# Minibinder replacements against an Mrr domain protein

The target is a restriction endonuclease type IV Mrr domain-containing protein from the DPANN group.

Target sequence: MPVTKTRNKLTKHDKYVLELKDKIKPKYDSISVNVKIAGKKGSLGEIDLIAKKGNKIDLYEVKCSHRIVKAKKQLQRIKRLLNLQESRTYFYCGSSGSLLNI

Starting binder sequence: GRRTERRVRRVARRLVRILERILRGDPAGLRAARRALRRIARRGLPRLAEVLSVLTEIARDGRAAGATEAEIRELLRQMRLELEDAFREDLQ

A model of the two together, with the target as the first chain:
Amino acid sequence: MPVTKTRNKLTKHDKYVLELKDKIKPKYDSISVNVKIAGKKGSLGEIDLIAKKGNKIDLYEVKCSHRIVKAKKQLQRIKRLLNLQESRTYFYCGSSGSLLNI
Amino acid sequence: GRRTERRVRRVARRLVRILERILRGDPAGLRAARRALRRIARRGLPRLAEVLSVLTEIARDGRAAGATEAEIRELLRQMRLELEDAFREDLQ
Repeated sequence: MPVTKTRNKLTKHDKYVLELKDKIKPKYDSISVNVKIAGKKGSLGEIDLIAKKGNKIDLYEVKCSHRIVKAKKQLQRIKRLLNLQESRTYFYCGSSGSLLNI
Repeated sequence: GRRTERRVRRVARRLVRILERILRGDPAGLRAARRALRRIARRGLPRLAEVLSVLTEIARDGRAAGATEAEIRELLRQMRLELEDAFREDLQ
């Protein structure tokens, strides 16, 4: 089965999401990346990473640079869509390697 | 130019000090943020106003969550950079 070189080329964002996954993996039972949220009218949104430990769900948004405001808005929207107001939300800044609870 | 960049850094630094007061539980911090938002709105700086509003919310949440000193320092560092970008955008 040919997997083309262009299909194997990861964006910088994708590389940061995988980097984050590897960093946090020991703390969780399962991790899902690039999760799309479907609705009746098509896609309602996407979250870069969802991590589960027992019945707790943590939400992570990844940006290449200091984009806290955009990340916060996206995470707030996802929390509303999924009724996850008690979930912890985090921002990972790939260029600095910083992980912040926001 | 260099004059514009100095102004951008100076304004961002002032606003970050307000956000720091909020993060550290100074009740005057929220009042200062509201005054700054009114001034920014009157000057027609919509991106800076939007960013400062969201960062104020993040600072309140960080205070409520008991952000550590290291978390406060990193938040303030990234908040300053985002405020600089927002102001640059408004000045274009």

All structures and binding outcomes here are computed predictions, not measurements.

## Glu50Asp

Suppose Glu50Asp is present. Is the binder predicted to become poorer? Yes, far poorer.

Glu50, on binder helix 3, forms a salt bridge with target Lys73. Aspartate keeps the charge but is one carbon shorter, and the variant has no reliable modelled placement, suggesting that reach matters. The starting sequence remains the working design.

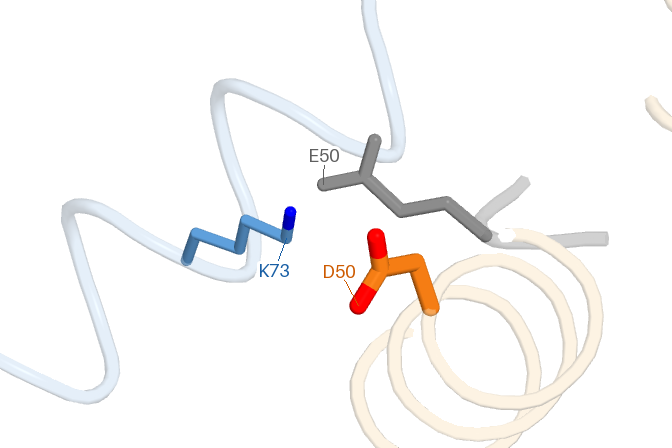
Glu50Asp is overlaid on the earlier pose, with the old side chain gray, the new one orange and target Lys73 blue. Each close-up shows one of several predicted models, with close polar atoms joined by dashes; a bond that most other predictions lack is treated as absent in the text.

## Ile58Glu

Which label fits Ile58Glu: beneficial, detrimental or neutral? Strongly detrimental, by prediction.

Ile58, also on helix 3, rests against target Lys72. Glutamate might seem a good partner for lysine, yet no convincing complex emerges. The position probably needs nonpolar contact with the lysine's hydrocarbon stem, and Ile58 stays.

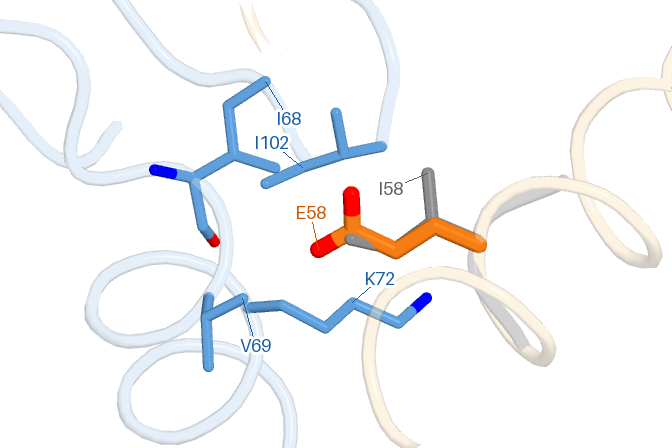
Ile58Glu is overlaid on the earlier pose beside target Ile68, Val69, Lys72 and Ile102.

## Leu75Trp and Gln78Val

What is the call on Leu75Trp with Gln78Val: keep, cut or indifferent? Keep; predicted binding improves.

On binder helix 4, Trp75 retains leucine's contact with target Leu100 and reaches Asn101. Val78 retains glutamine's contacts with target His66 and Ile68 and adds Leu100. Binder Arg77 gains hydrogen bonds to target Ser96 and Ser98, and binder Glu82 now meets target His66. Added nonpolar packing may help, though neither replacement can be credited alone. Both enter the working design.

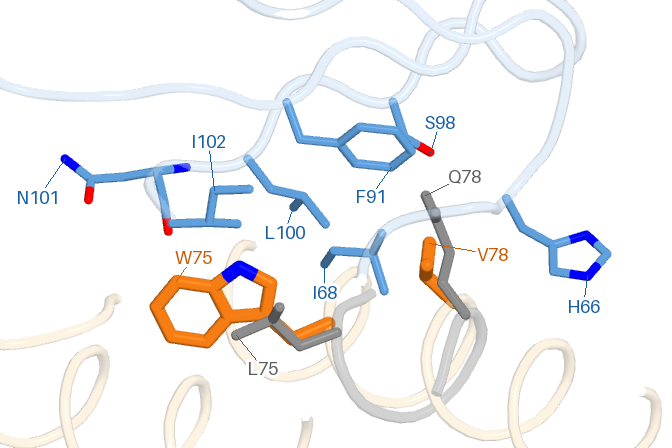
Leu75Trp and Gln78Val appear with target His66, Ile68, Leu100 and Asn101.

## Glu82Gln

In short, what is the expected effect of Glu82Gln? It is expected to enhance binding.

Both side chains, on helix 4, hydrogen-bond to the target backbone at Ile68 and Val69. Glutamine gives up packing against target His66 and Arg67, while binder Asp85 settles against that histidine. A neutral amide plausibly costs less to bury than a carboxylate. Gln82 is carried forward.

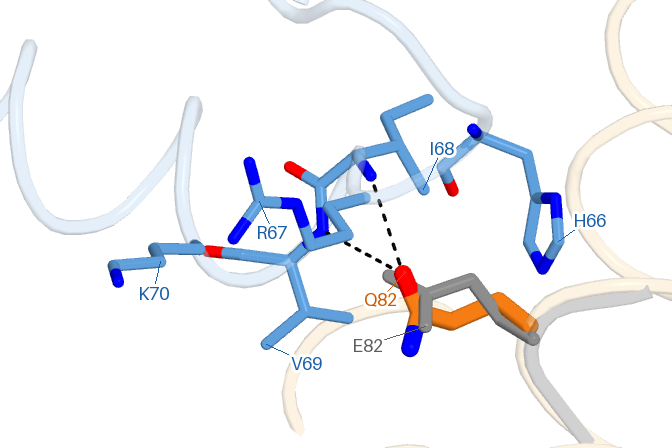
Glu82Gln is shown beside target His66, Arg67, Ile68 and Val69.

## Val78Leu

If Val78Leu is present, does modelled binding become poorer? Yes, it does.

Leucine still touches target His66 and Ile68 but trades Leu100 for Phe91. Binder Trp75 also loses a hydrogen bond that it makes to the target's Asn101 backbone in the working design. Leucine's shape may disturb the neighbouring tryptophan, so Val78 stays.

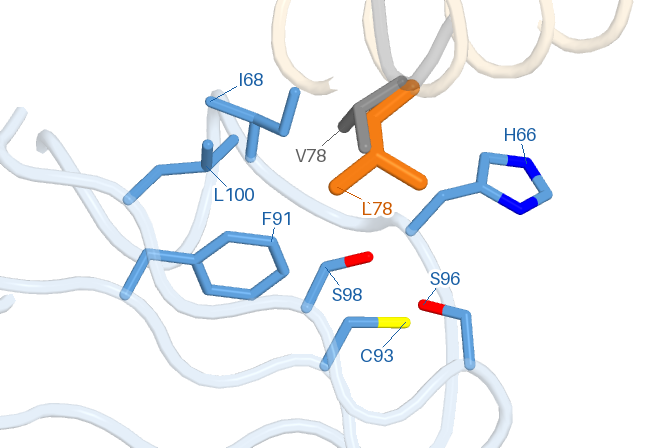
Val78Leu appears among target His66, Ile68, Phe91 and Leu100.

## Val54Arg

Is Val54Arg beneficial, detrimental or neutral? It is predicted to be highly detrimental.

Val54, on helix 3, nestles against target Val69 and Lys72. With arginine, the binder finds no dependable bound arrangement. A long, positive side chain probably crowds this spot and repels the lysine. The working design keeps valine.

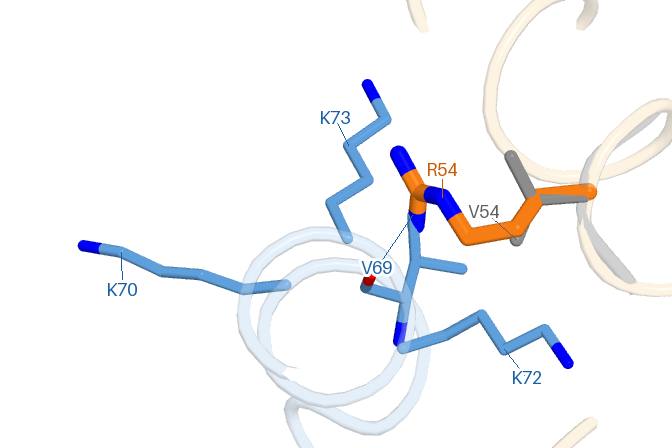
Val54Arg is overlaid on the earlier pose near target Val69, Lys72 and Lys73.

## Glu57Lys and Glu74Trp

Keep, cut or indifferent for Glu57Lys with Glu74Trp? Cut; predicted binding worsens sharply.

Glu57, on helix 3, only grazes target Lys72 and Gln76. Glu74, on helix 4, hydrogen-bonds to target Ser98 and lies against it and Leu100. The double variant cannot be placed with confidence. Charge repulsion at 57, a lost hydrogen bond at 74, or both could be responsible.

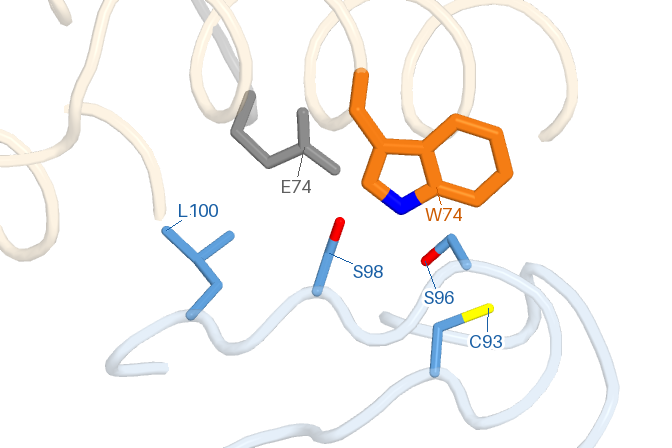
Glu74Trp is shown with target Cys93, Ser96, Ser98 and Leu100.

## Glu57Trp

What effect should be expected from Glu57Trp? It is expected to diminish binding.

Tryptophan leans on target Lys72 and Gln76, which glutamate hardly reaches, while binder Asp85 loses its packing against target His66. The added contact apparently fails to make up for removing a negative charge near the lysine. Glu57 stays.

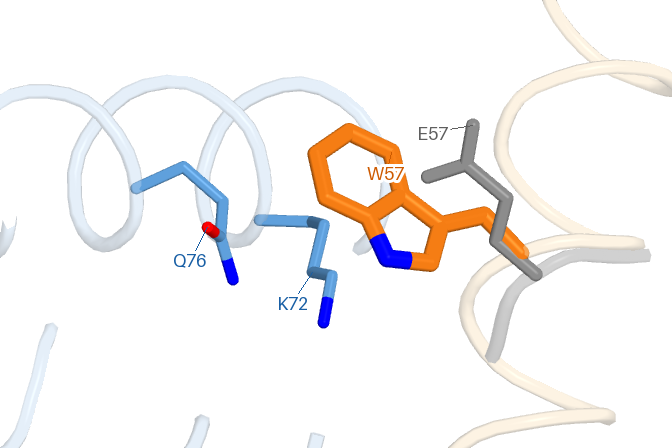
Glu57Trp appears beside target Lys72 and Gln76.

## Glu57Gln

Suppose the binder carries Glu57Gln. Is it predicted to bind more poorly? Yes, more poorly.

Glutamate's marginal contact with target Lys72 and Gln76 gives way to no lasting contact. Because glutamine is similar in size but neutral, the result points to electrostatic attraction as glutamate's contribution. The working design is unchanged.

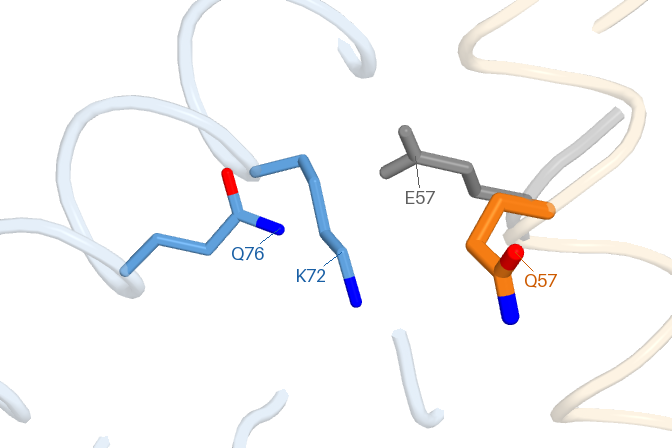
Glu57Gln is drawn with target Lys72 and Gln76.

## Glu74Asp and Val78Tyr

Which label suits Glu74Asp with Val78Tyr: beneficial, detrimental or neutral? Detrimental, by a large computed margin.

Asp74 keeps the hydrogen bond to target Ser98 and contact with Leu100, but no longer packs against the serine. Tyr78 leaves target Ile68, adds Phe91, Cys93 and Ser98, and hydrogen-bonds to Ser96 and Ser98. Binder Glu71 and Gln82 also gain packing.

However, binder Val51 loses target Val69, and the hydrogen bonds from binder Trp75 and Arg77 to target Asn101 and Ser96, respectively, disappear. The new contacts may displace better ones, though the replacements' effects cannot be separated. Neither is kept.

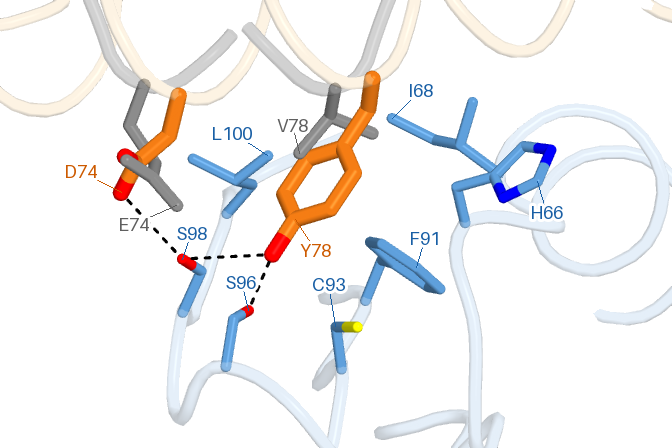
Glu74Asp and Val78Tyr appear with target His66, Phe91, Cys93, Ser96, Ser98 and Leu100.

## Val54Phe

What is the call on Val54Phe: keep, cut or indifferent? Cut; modelled binding is far worse.

Valine fits against target Val69 and Lys72, whereas phenylalanine yields no trustworthy complex. Since an uncharged ring fails as arginine does, limited room is the likely shared cause.

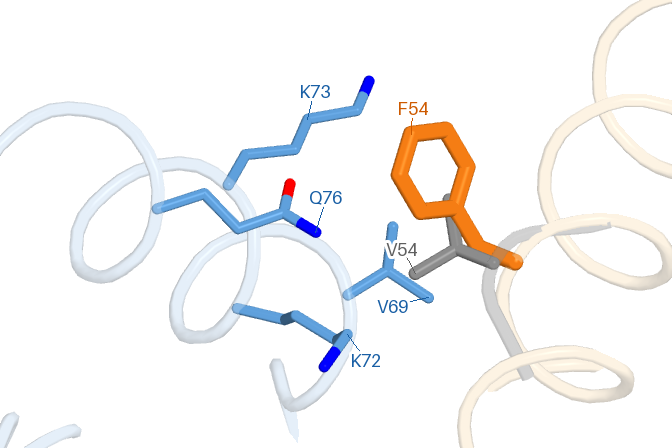
Val54Phe is shown near target Val69, Lys72, Lys73 and Gln76.

## Trp75Tyr

Briefly, how is Trp75Tyr expected to affect binding? It is expected to enhance it greatly.

Tyrosine preserves the contact with target Leu100 and the hydrogen bond to the Asn101 backbone, while packing against Asn101 passes to binder Ala65. Binder Gln82 adds contacts with target His66 and Arg67, although binder Val78 and Asp85 stop packing against target Leu100 and His66, respectively. The smaller ring may let both helices seat better. Tyr75 joins the working design.

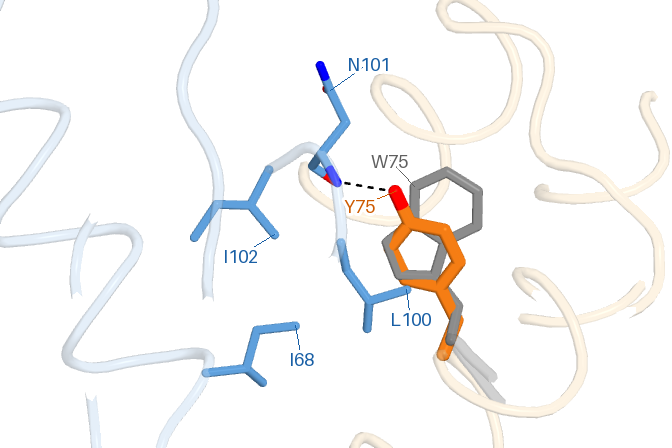
Trp75Tyr appears with target Ile68, Leu100, Asn101 and Ile102.

## Val54Thr

With Val54Thr present, is the binder predicted to be poorer? No, about as good as before.

Threonine has nearly valine's branched shape and touches the same target residues, Val69 and Lys72. Size therefore seems to matter more here than strict hydrophobicity. The working design retains Val54.

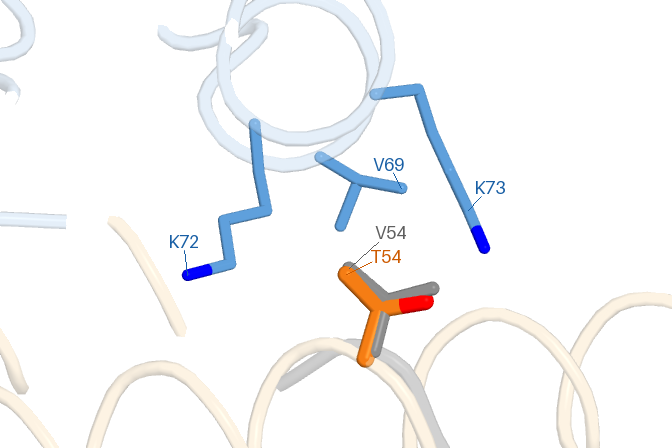
Val54Thr is drawn beside target Val69, Lys72 and Lys73.

## Gln82Asn

Is Gln82Asn beneficial, detrimental or neutral? Neutral, according to the prediction.

Glutamine lies along target His66 through Val69 and bonds to the backbone of Ile68 and Val69. The shorter asparagine bonds to the His66 backbone instead, touching only His66 and Val69. Either amide appears able to find a backbone partner, and Gln82 stays.

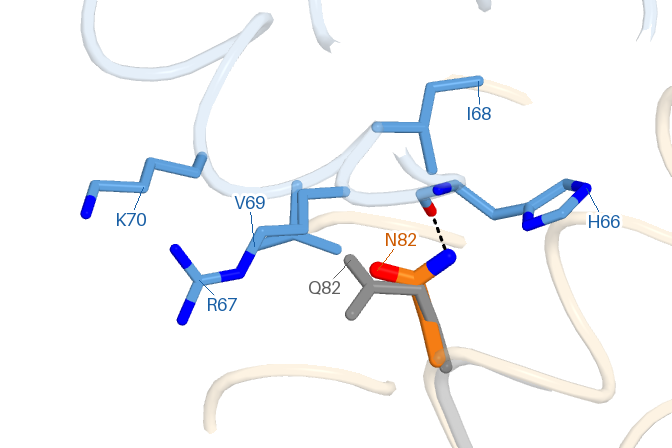
Gln82Asn is shown along target His66, Arg67, Ile68 and Val69.

## Glu57Asp

Keep, cut or indifferent for Glu57Asp? Indifferent; predicted binding is essentially flat.

In the current working design, Glu57 rests on target Lys72 and hydrogen-bonds to Gln76. Aspartate holds neither contact steadily but keeps the negative charge, supporting the inference that charge outweighs direct contact here. Glu57 remains.

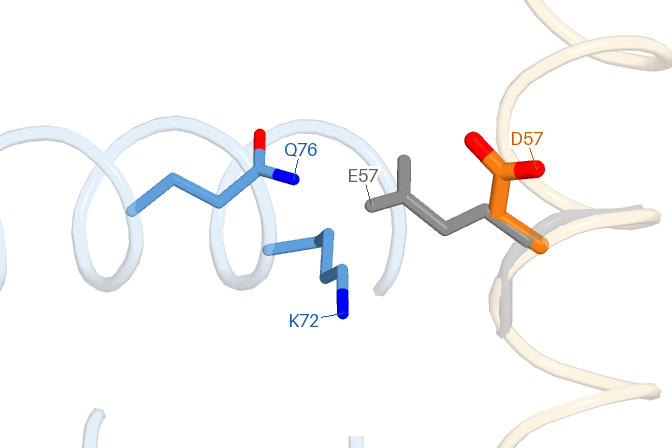
Glu57Asp appears near target Lys72 and Gln76.

## Ile58Ser

What is the expected effect of Ile58Ser? It is expected to diminish binding severely.

Ile58 now sits against target Ile68, Lys72 and Ile102, whereas serine merely brushes the lysine. As with glutamate at this position, losing hydrophobic packing is the likely cost. Isoleucine is retained.

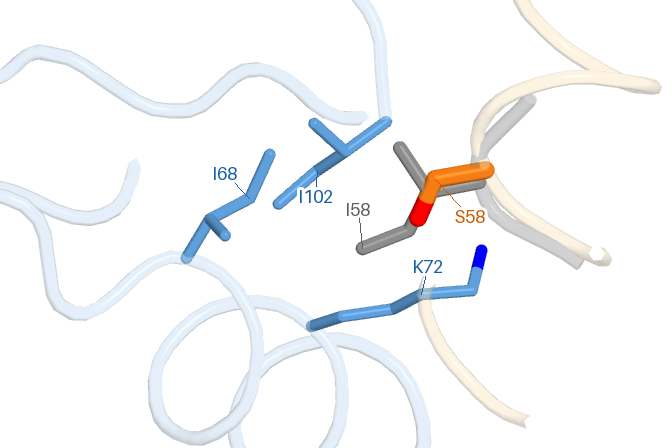
Ile58Ser is drawn among target Ile68, Lys72 and Ile102.

## Tyr75Ser

Suppose Tyr75Ser is present. Does computed binding become poorer? Yes, much poorer.

Serine scarcely reaches target Leu100 and loses the bond to the Asn101 backbone. Binder Ala65 also leaves target Asn101, although binder Val78 regains target Leu100. A hydroxyl alone seems insufficient without the ring that positions it and supplies packing. Tyr75 stays.

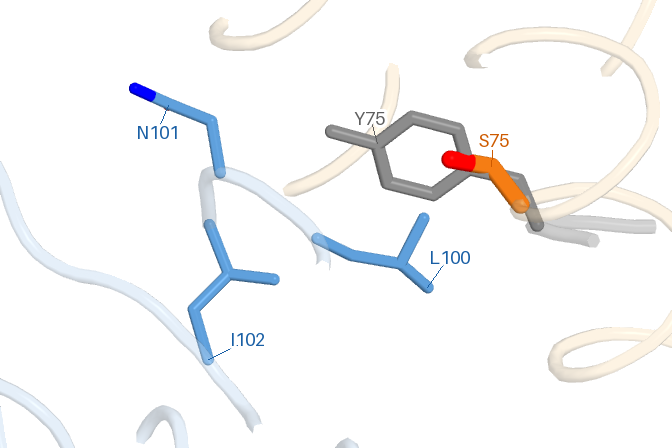
Tyr75Ser is shown with target Leu100, Asn101 and Ile102.

## Val78Phe

Which label fits Val78Phe: beneficial, detrimental or neutral? Neutral, as modelled.

Phenylalanine keeps valine's contacts with target His66 and Ile68 and adds Phe91, Cys93, Ser98 and Leu100. The contacts do not explain why this brings no gain. The tolerated ring does suggest that bulk alone cannot account for the leucine and tyrosine results, though those variants carry Trp75. Val78 remains.

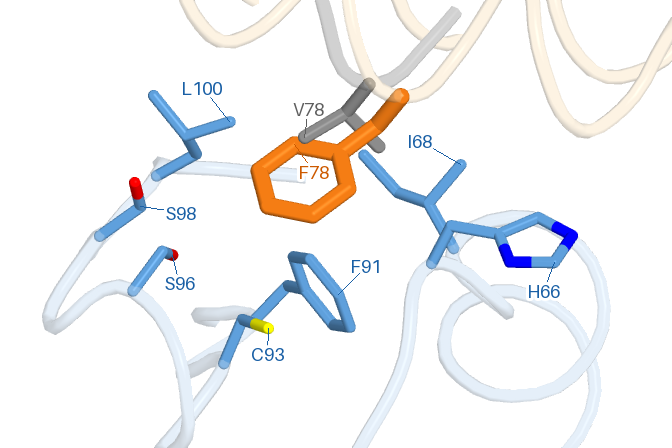
Val78Phe appears among target His66, Ile68, Phe91, Cys93, Ser98 and Leu100.

## What this target wants from a binder

The best design overall carries Leu75Tyr (by way of tryptophan), Gln78Val and Glu82Gln. It is predicted to bind far better than the start, with a confidently modelled interface.

Final binder sequence: GRRTERRVRRVARRLVRILERILRGDPAGLRAARRALRRIARRGLPRLAEVLSVLTEIARDGRAAGATEAEIREYLRVMRLQLEDAFREDLQ

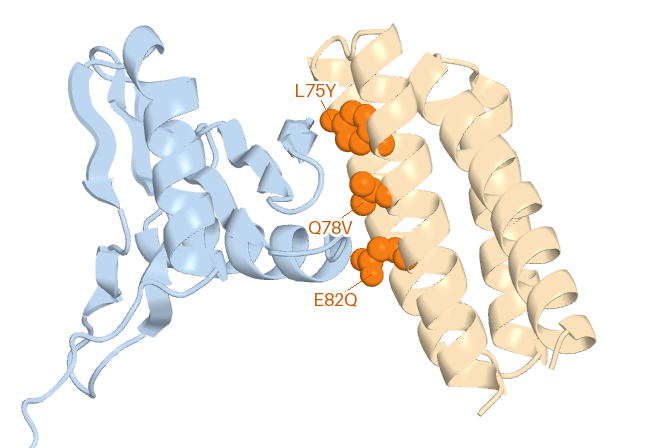
The final complex shows the target in pale blue and the binder in pale orange, with side chains that differ from the start as orange spheres.

On binder helix 3, the predictions favor a compact nonpolar patch bordered by acids. Position 54 suits valine or threonine against target Val69 and Lys72, and position 58 suits isoleucine against target Ile68, Lys72 and Ile102. Glutamate is preferred at 50, facing target Lys73, while either acid serves at 57.

On helix 4, they favor tyrosine at 75 for target Leu100 and the Asn101 backbone, valine or phenylalanine at 78 for target His66 and Ile68, and a neutral amide at 82 for the nearby target backbone. Binder Asp61, Glu74, Arg77 and Asp85 supply further polar contacts, though none is tested alone.

The predictions disfavor shortening 50, enlarging 54, removing the charge at 57, making 58 polar, stripping the ring from 75 and, at least beside Trp75, placing leucine at 78. Extra contacts alone do not ensure better predicted binding.